# Mutating a minibinder against a DUF6306 protein

The target is a DUF6306 domain-containing protein from Pseudomonadota, and the sequence used here may be just one domain of it. The site is a helical surface, and the binder is a 63-residue minibinder.

Target sequence: MNDTKHELVATLNELLEAERAGARVTLETARQAHHPAIVELMQYIQHDEARWCAMLLRQIRELGGTASPRMGAFYEKAMAIDDIAERITFLNRGQGWVVRKLRELIPKVEDASLSADLHHMLSSHVANISLANATDARALSDTAP

Starting binder: MTLIELLEQVRAAEDPFKALRSLFSKVADKDFDVVYELQEALSKLTTREDRVKATEEMIKRVQ

Here is the predicted structure of the unmutated complex.
Amino acid sequence: MNDTKHELVATLNELLEAERAGARVTLETARQAHHPAIVELMQYIQHDEARWCAMLLRQIRELGGTASPRMGAFYEKAMAIDDIAERITFLNRGQGWVVRKLRELIPKVEDASLSADLHHMLSSHVANISLANATDARALSDTAP
Amino acid sequence: MTLIELLEQVRAAEDPFKALRSLFSKVADKDFDVVYELQEALSKLTTREDRVKATEEMIKRVQ
């Protein structure tokens, strides 16, 4: 595997580790949340981030690379935040990091299949950030379900 | 729950895709990559028959 392909695989693995972390944070947070709207948001984002984990696993393998087995450091940081609304705000900033990484990566990708997948991932993350902002978990957490 | 036991429940379900999603809380950390791969495969399929077949192929792969 040449240096350019090695760098691409490394970047895809960074994204994979971040998505694993996000998928687990949302799974655990859905179990802890009380308000149905927050549970629904967490479940939706969890399923979406799991989708991107599967896509990244496949694309890394197609490049001849090895998928990292690690969960990103984001997981431990997010789960250390006990307040559900604060944790969701932190998660949303992590999604912003993914958006920035994708915007930097996509112009460098020559493979059409990978490029299309990354564009879908980008669009989904942008939509999820907006959805999380609109849900306003702080306001919902302050009211009885 | 072992991965095989989880996949067998998915195979037997009326809707394997919904069943898989409902079982995420029972997946061991080491098995999530396999589970995510199956979810992606099932999301692209529309009939129960195809989803059962895809699940059976995953069972064979992990045995």

The target's site combines small or nonpolar residues (Ala23, Leu27, Ala50, Cys53, Ala54, Leu57) with polar Gln46 and His47 and positively charged Arg20, Arg24, Arg31, Arg51 and Arg61. The starting binder meets it with helices 2 and 3. All structures and binding outcomes described here are computed, not measured. Each variant is made from the running best, initially the starting binder, and compared with it.

1. Q: What does T47S do in a loop of the binder? A: It leaves predicted binding about the same. Neither threonine nor serine makes a lasting contact with the target from here, which may be why removing a methyl group matters so little. The starting binder remains the running best.

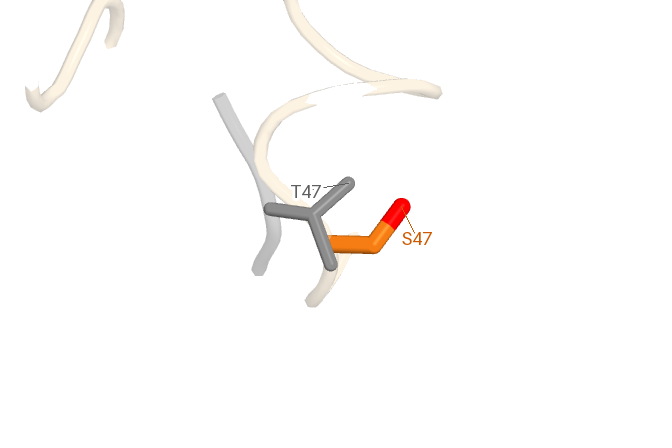
T47S has no target residue near enough to draw; close-ups show the old side chain in gray, the new in orange and target residues in blue. Here and below, any dashes link polar atoms that lie close in one sampled model; the text follows the consensus of the predictions, so the two can differ.

2. Q: How does Y36I+E40D, in helix 3, fare? A: This variant is a better predicted binder and becomes the running best. Binder Ile36 keeps tyrosine's packing against target Ala50 and Cys53 but gives up Ala23, while Asp40 rests on target Ala54 as glutamate does. Elsewhere, binder Phe32 reaches target Arg20, binder Arg21 gains hydrogen bonds to target Gln46 and the Gln43 backbone, and binder Phe24 leaves Gln46. Shorter side chains may let the helix settle more snugly, but neither mutation can be credited alone.

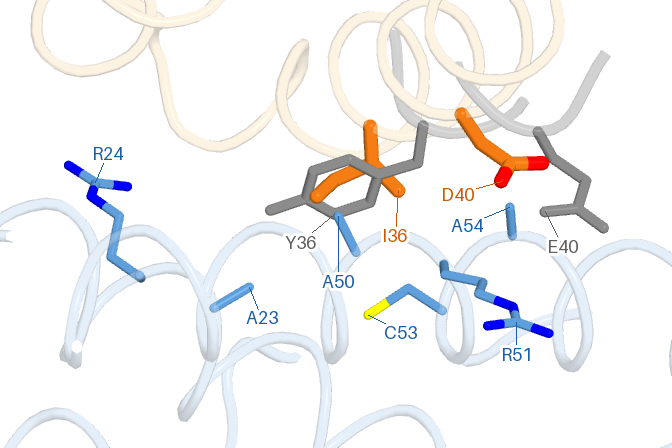
Y36I+E40D with target Ala23, Arg24, Ala50, Arg51, Cys53 and Ala54.

3. Q: What follows from S22E in helix 2? A: The result is a better predicted binder, so Glu22 is carried forward. Like serine, it only grazes target Arg31. Its neighbour Arg21 now lies against target Leu27 and loses its hydrogen bonds to Gln43 and Gln46. Extra negative charge may suit this arginine-rich surface, although no new salt bridge accounts for the gain.

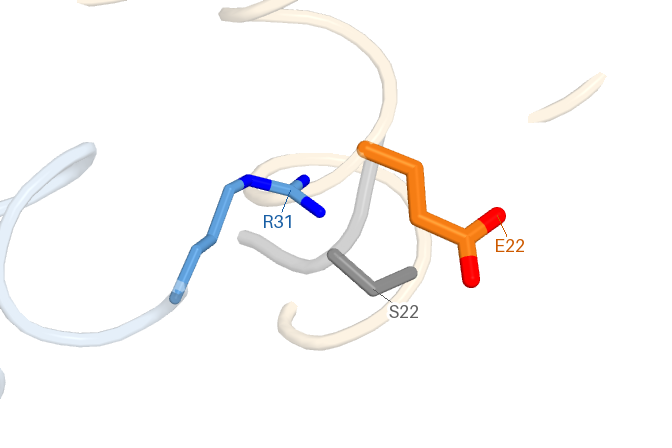
S22E beside target Arg31.

4. Q: What happens with D33W in helix 3? A: It gives a far poorer predicted binder and is dropped. Binder Asp33 forms a salt bridge with target Arg20 and sits against Leu57, whereas the tryptophan variant cannot be placed reliably on the target. Losing the charge pair, adding a bulky ring, or both could be responsible.

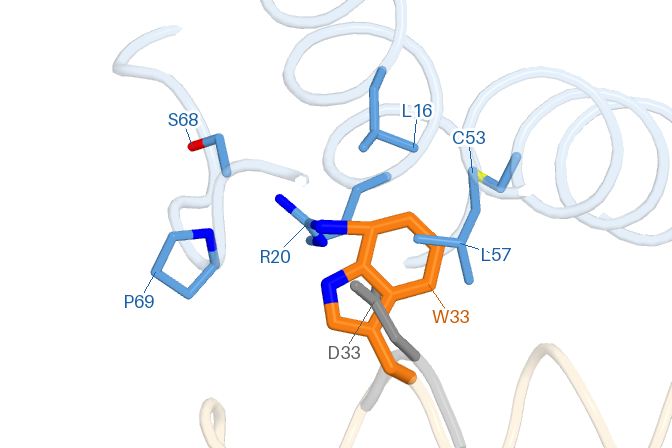
D33W among target residues including Arg20, Cys53 and Leu57.

5. Q: How does F17E+R21L, in helix 2, compare? A: It is about as good a predicted binder as the running best, which stays in place. Binder Glu17 brushes target His47, where Phe17 has no stable contact. Binder Leu21 keeps a backbone hydrogen bond with target Arg31 but lacks arginine's packing against Leu27. An even result can mean either that both mutations are neutral or that their effects cancel.

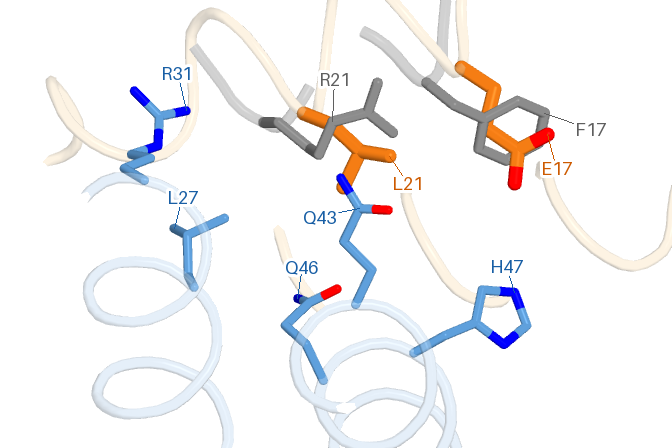
F17E+R21L with target Leu27, Arg31, Gln43, Gln46 and His47.

6. Q: What is the effect of R21E+E37A? A: The pair makes a much poorer predicted binder and is not kept. In the running best, binder Arg21 contacts target Leu27 and Arg31, and binder Glu37 leans on target Leu57. The variant has no dependable bound arrangement, and the charge reversal in helix 2 cannot be separated from the loss of an acidic side chain in helix 3.

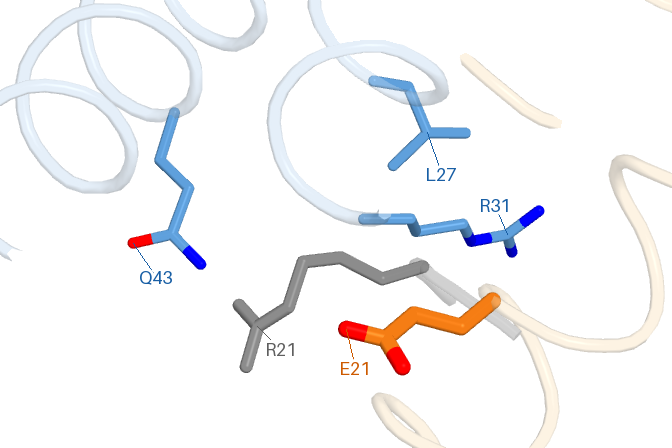
R21E with target Leu27, Arg31 and Gln43.

7. Q: What does R21L do alone? A: It yields a better predicted binder, the new running best. Binder Leu21 only skims target Arg31 and Gln46, giving up arginine's Leu27 packing and the backbone hydrogen bond, while binder Phe32 gains target Ala23. Removing a positive charge near target Arg31 may help. The comparison with variant 5 suggests that F17E offsets the benefit there.

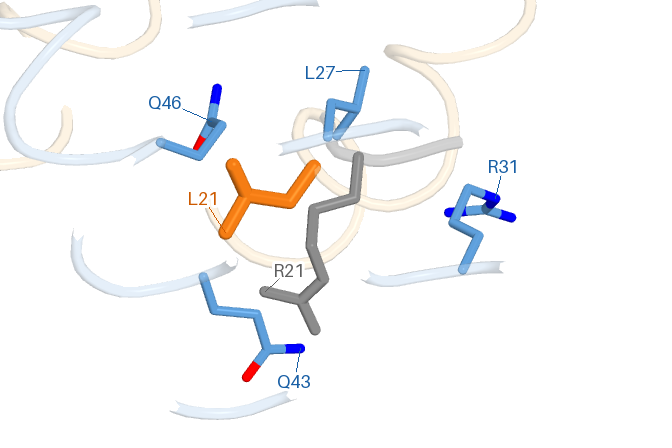
R21L with target Leu27, Arg31, Gln43 and Gln46.

8. Q: Where does S25A+D40R stand? A: It is a far poorer predicted binder and is set aside. Beforehand, binder Ser25 lies against target Arg31 and binder Asp40 against target Ala54; afterwards, no convincing complex emerges. A long, positive side chain near target Arg51 could cause crowding and repulsion, though this pair alone cannot assign the blame.

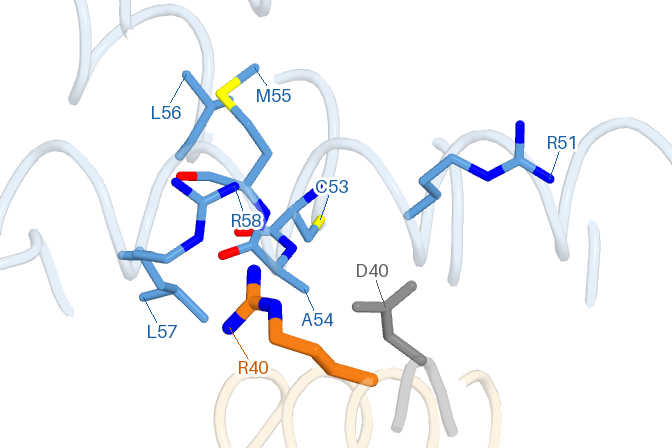
D40R, overlaid on the earlier design's pose, with target residues including Arg51, Ala54, Leu57 and Arg58.

9. Q: What comes of Q39T+S43T in helix 3? A: A much poorer predicted binder results, and the running best stands. Binder Gln39 hydrogen-bonds to target Gln46, while binder Ser43 has no persistent partner. With both threonines, the binder's placement is uncertain. Threonine may be too short to reach Gln46, and its branched side chain generally suits helices less well, but the separate effects are unknown.

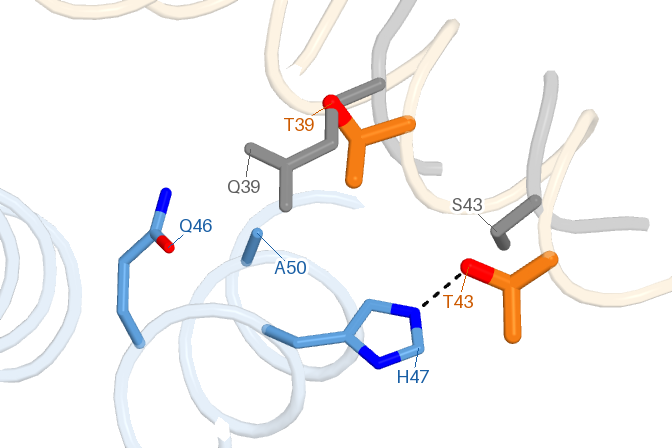
Q39T+S43T with target Gln46, His47 and Ala50.

10. Q: How does S25A fare by itself? A: It is neither a better nor a poorer predicted binder to any clear degree, so Ser25 stays. Alanine rests against target Arg31 just as serine does, suggesting that the hydroxyl is dispensable. This points to D40R as the likely problem in variant 8.

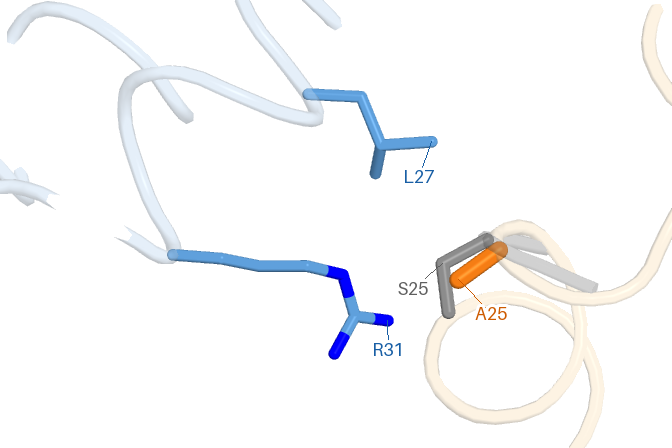
S25A with target Leu27 and Arg31.

11. Q: What about S25A+D40N? A: This is a far poorer predicted binder and is discarded. The contacts do not explain it: binder Ala25 still meets target Arg31, and binder Asn40 still meets target Ala54. Since S25A alone changes little, D40N is the probable cause. Asparagine is close to aspartate in size but uncharged, so negative charge near target Arg51 seems to matter.

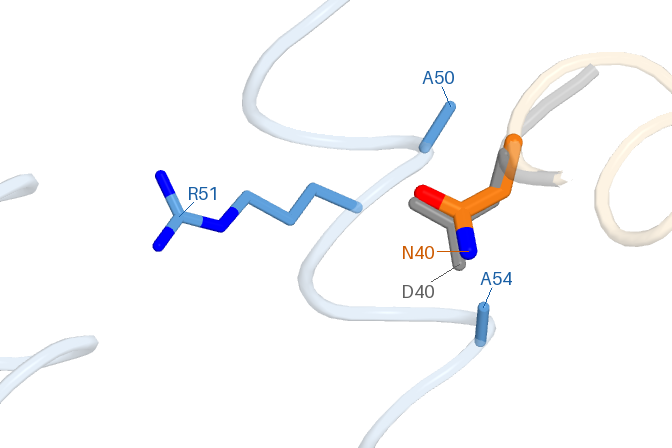
D40N with target Ala50, Arg51 and Ala54.

12. Q: What does S25D do? A: It makes a poorer predicted binder and is not carried forward. Binder Asp25 retains serine's packing against target Arg31 and adds a salt bridge to it, so the contacts alone would suggest a gain. One possibility is that stripping water from the carboxylate, or fitting aspartate into a helix, costs more than the bridge returns.

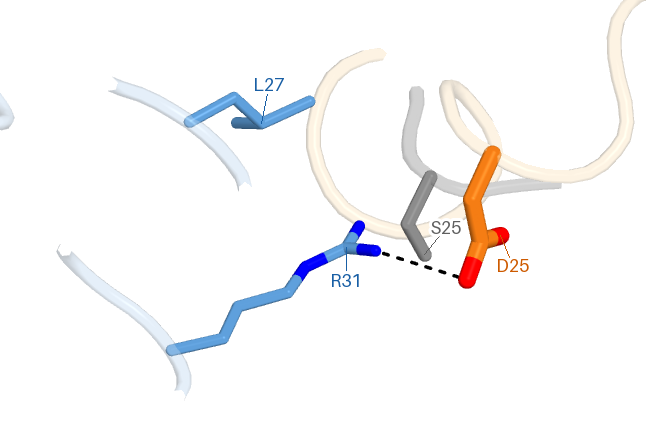
S25D with target Leu27 and Arg31.

13. Q: How does F32M+I36A, in helix 3, turn out? A: The variant is a much poorer predicted binder, and neither mutation is kept. Binder Phe32 spans target Arg20, Ala23, Arg24 and Met71, of which methionine retains only Arg24. Binder Ala36 touches target Ala50, as isoleucine does. A new backbone hydrogen bond links binder Val27 with target Arg24, and binder Asp29 reaches target Met71, but these apparently cannot make up for thinner nonpolar packing.

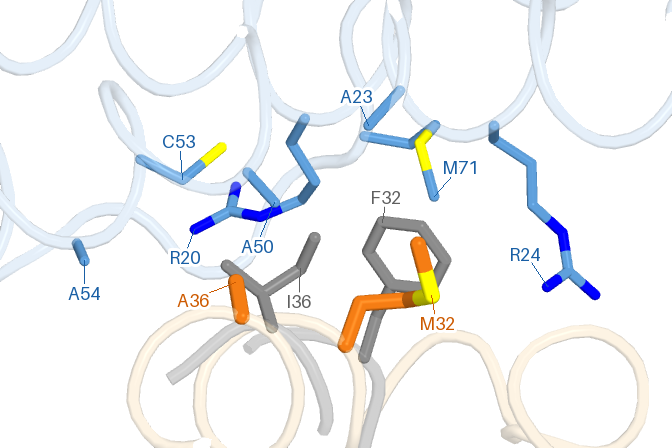
F32M+I36A with target residues including Arg20, Ala23, Arg24, Ala50 and Met71.

14. Q: What is the result of F24Q+S25H in helix 2? A: Together they give a better predicted binder, which takes over as the running best. Binder Gln24 preserves phenylalanine's contact with target Leu27. Binder His25 keeps serine's packing against target Arg31, adds a hydrogen bond to it and also reaches Leu27. Meanwhile, binder Ile36 regains target Cys53 and binder Phe32 leaves target Met71. A ring that both packs and hydrogen-bonds plausibly suits this mixed patch, though Gln24 may contribute too.

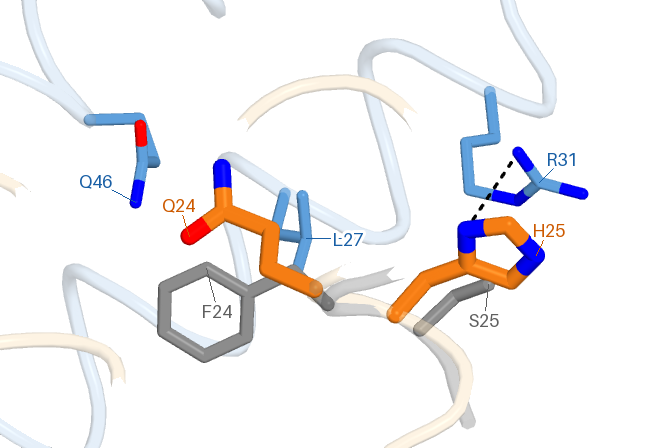
F24Q+S25H with target Leu27, Arg31 and Gln46.

15. Q: What happens with F17Y? A: The added hydroxyl makes a far poorer predicted binder, so Phe17 is retained. Tyrosine lightly brushes target His47, whereas phenylalanine has no consistent contact. In helix 3, binder Asp33 loses target Leu57 and binder Gln39 loses target Ala50, while binder Phe32 and Ile36 pick up target Met71 and Arg20, respectively. The binder may sit differently, but the local contact does not explain so large a drop.

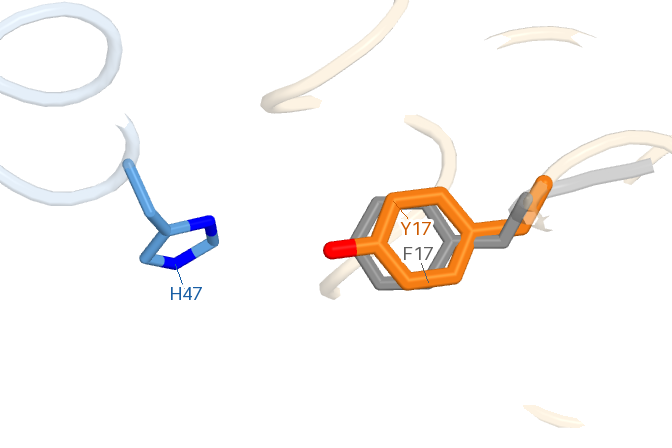
F17Y beside target His47.

16. Q: How does Q39F compare? A: It is a poorer predicted binder, and the running best is unchanged. Binder Phe39 keeps glutamine's contact with target Ala50 but trades the Gln46 hydrogen bond for packing against His47. Binder Gln24 now bonds to that Gln46, and binder Asp29 touches target Met71. As in variant 9, the hydrogen bond from position 39 appears hard to replace.

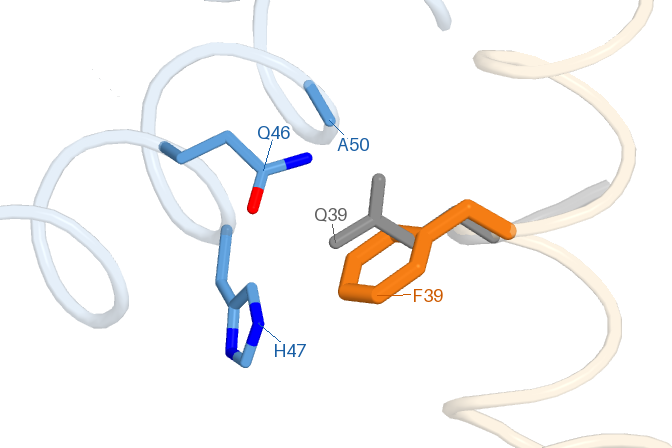
Q39F with target Gln46, His47 and Ala50.

17. Q: What does F32G+R61Y do? A: It produces a far poorer predicted binder and is dropped. In the running best, binder Phe32 covers target Arg20, Ala23, Arg24 and Leu27, and binder Arg61, in helix 4, lies near the target's own Arg61. The variant finds no reliable placement. Glycine removes the ring and tends to loosen helices, which may outweigh any relief of charge repulsion, though the tyrosine's effect is not isolated.

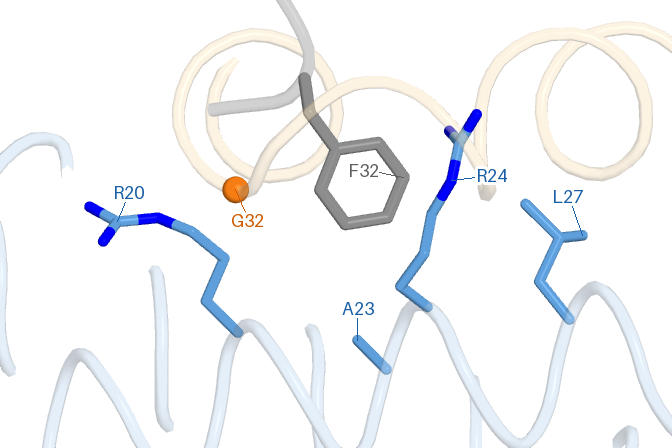
F32G, overlaid on the earlier design's pose, with target Arg20, Ala23, Arg24 and Leu27.

18. Q: How does F32M fare on its own? A: It is a much poorer predicted binder, so Phe32 stays. Methionine holds on to target Ala23, Arg24 and Leu27 but exchanges Arg20 for Met71. Binder His25, Asp33 and Gln39 lose their packing against target Leu27, Leu57 and Ala50, respectively. Binder Gln24 gains a hydrogen bond to target Gln46, but binder Asp29 approaches the similarly charged target Glu28. The flat, rigid ring seems to seat the wider interface in a way a flexible chain does not.

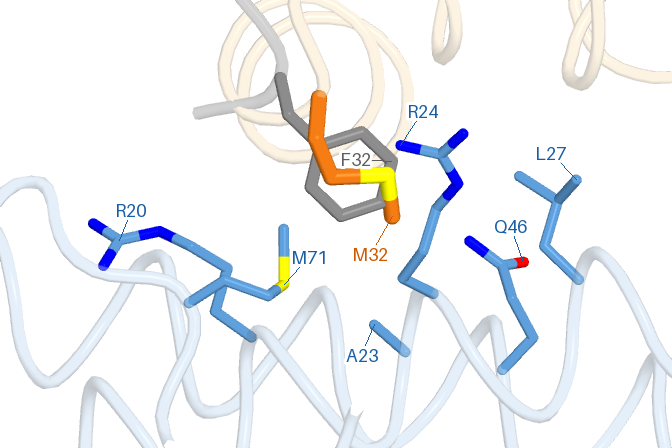
F32M with target Arg20, Ala23, Arg24, Leu27, Gln46 and Met71.

19. Q: What follows from F32R+E37D? A: This variant is a far poorer predicted binder and is not adopted. It replaces both the binder's Phe32 ring and Glu37, which lies against target Leu57 and forms a salt bridge with target Arg61. The resulting complex is too uncertain to read contacts from. Arginine may be repelled by target Arg20 and Arg24, and aspartate may fall short of glutamate's partners.

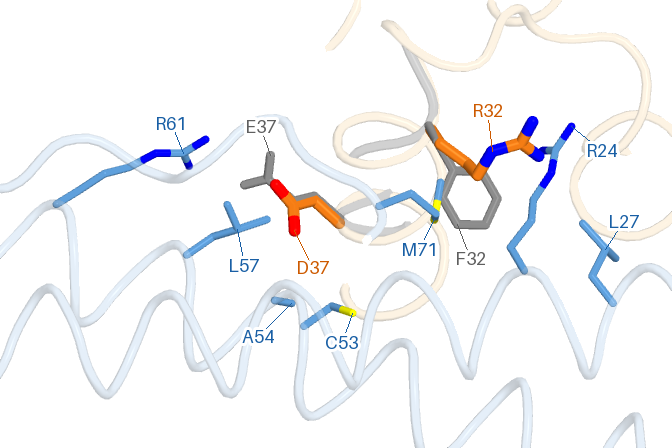
F32R+E37D, overlaid on the earlier design's pose, with target residues including Arg24, Leu27, Leu57 and Arg61.

The overall best is variant 14, which carries R21L+S22E+F24Q+S25H+Y36I+E40D. It is a far better predicted binder than the start, and its interface is modelled with confidence.

Final binder: MTLIELLEQVRAAEDPFKALLELQHKVADKDFDVVIELQDALSKLTTREDRVKATEEMIKRVQ

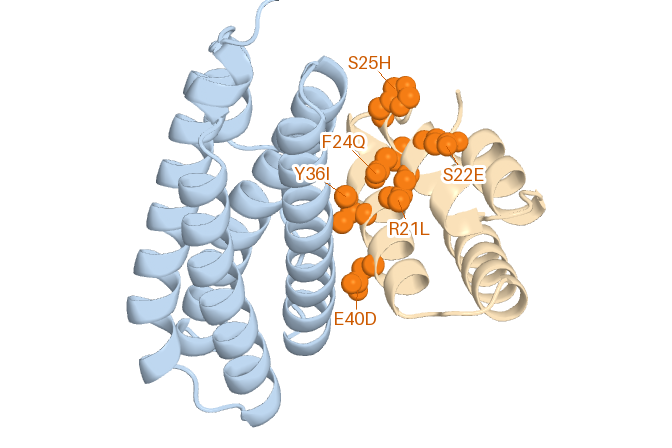
The whole final complex, with the target in pale blue, the binder in pale orange and side chains that differ from the start as orange spheres.

Against this target, the predictions favor a binder whose helix 3 surrounds a nonpolar centre with acidic side chains. Binder Phe32 covers target Arg20, Ala23, Arg24 and Leu27, and binder Ile36 fits against target Ala50 and Cys53. Binder Asp29, Asp33 and Glu37 pair with target Arg24, Arg20 and Arg61, respectively. Binder Asp40 places another negative charge against target Arg51 and Ala54, and binder Gln39 supplies a hydrogen bond to target Gln46.

In the binder's helix 2, they favor leucine over arginine at 21, glutamate at 22, and Gln24 together with His25 over target Leu27 and Arg31. They disfavor replacing binder Phe32, even with methionine, putting bulky rings at 33 or 39, removing the negative charge at 40, and placing tyrosine at 17. Acidic residues are favored only in particular places: aspartate at binder position 25 forms a salt bridge and still gives a poorer predicted binder.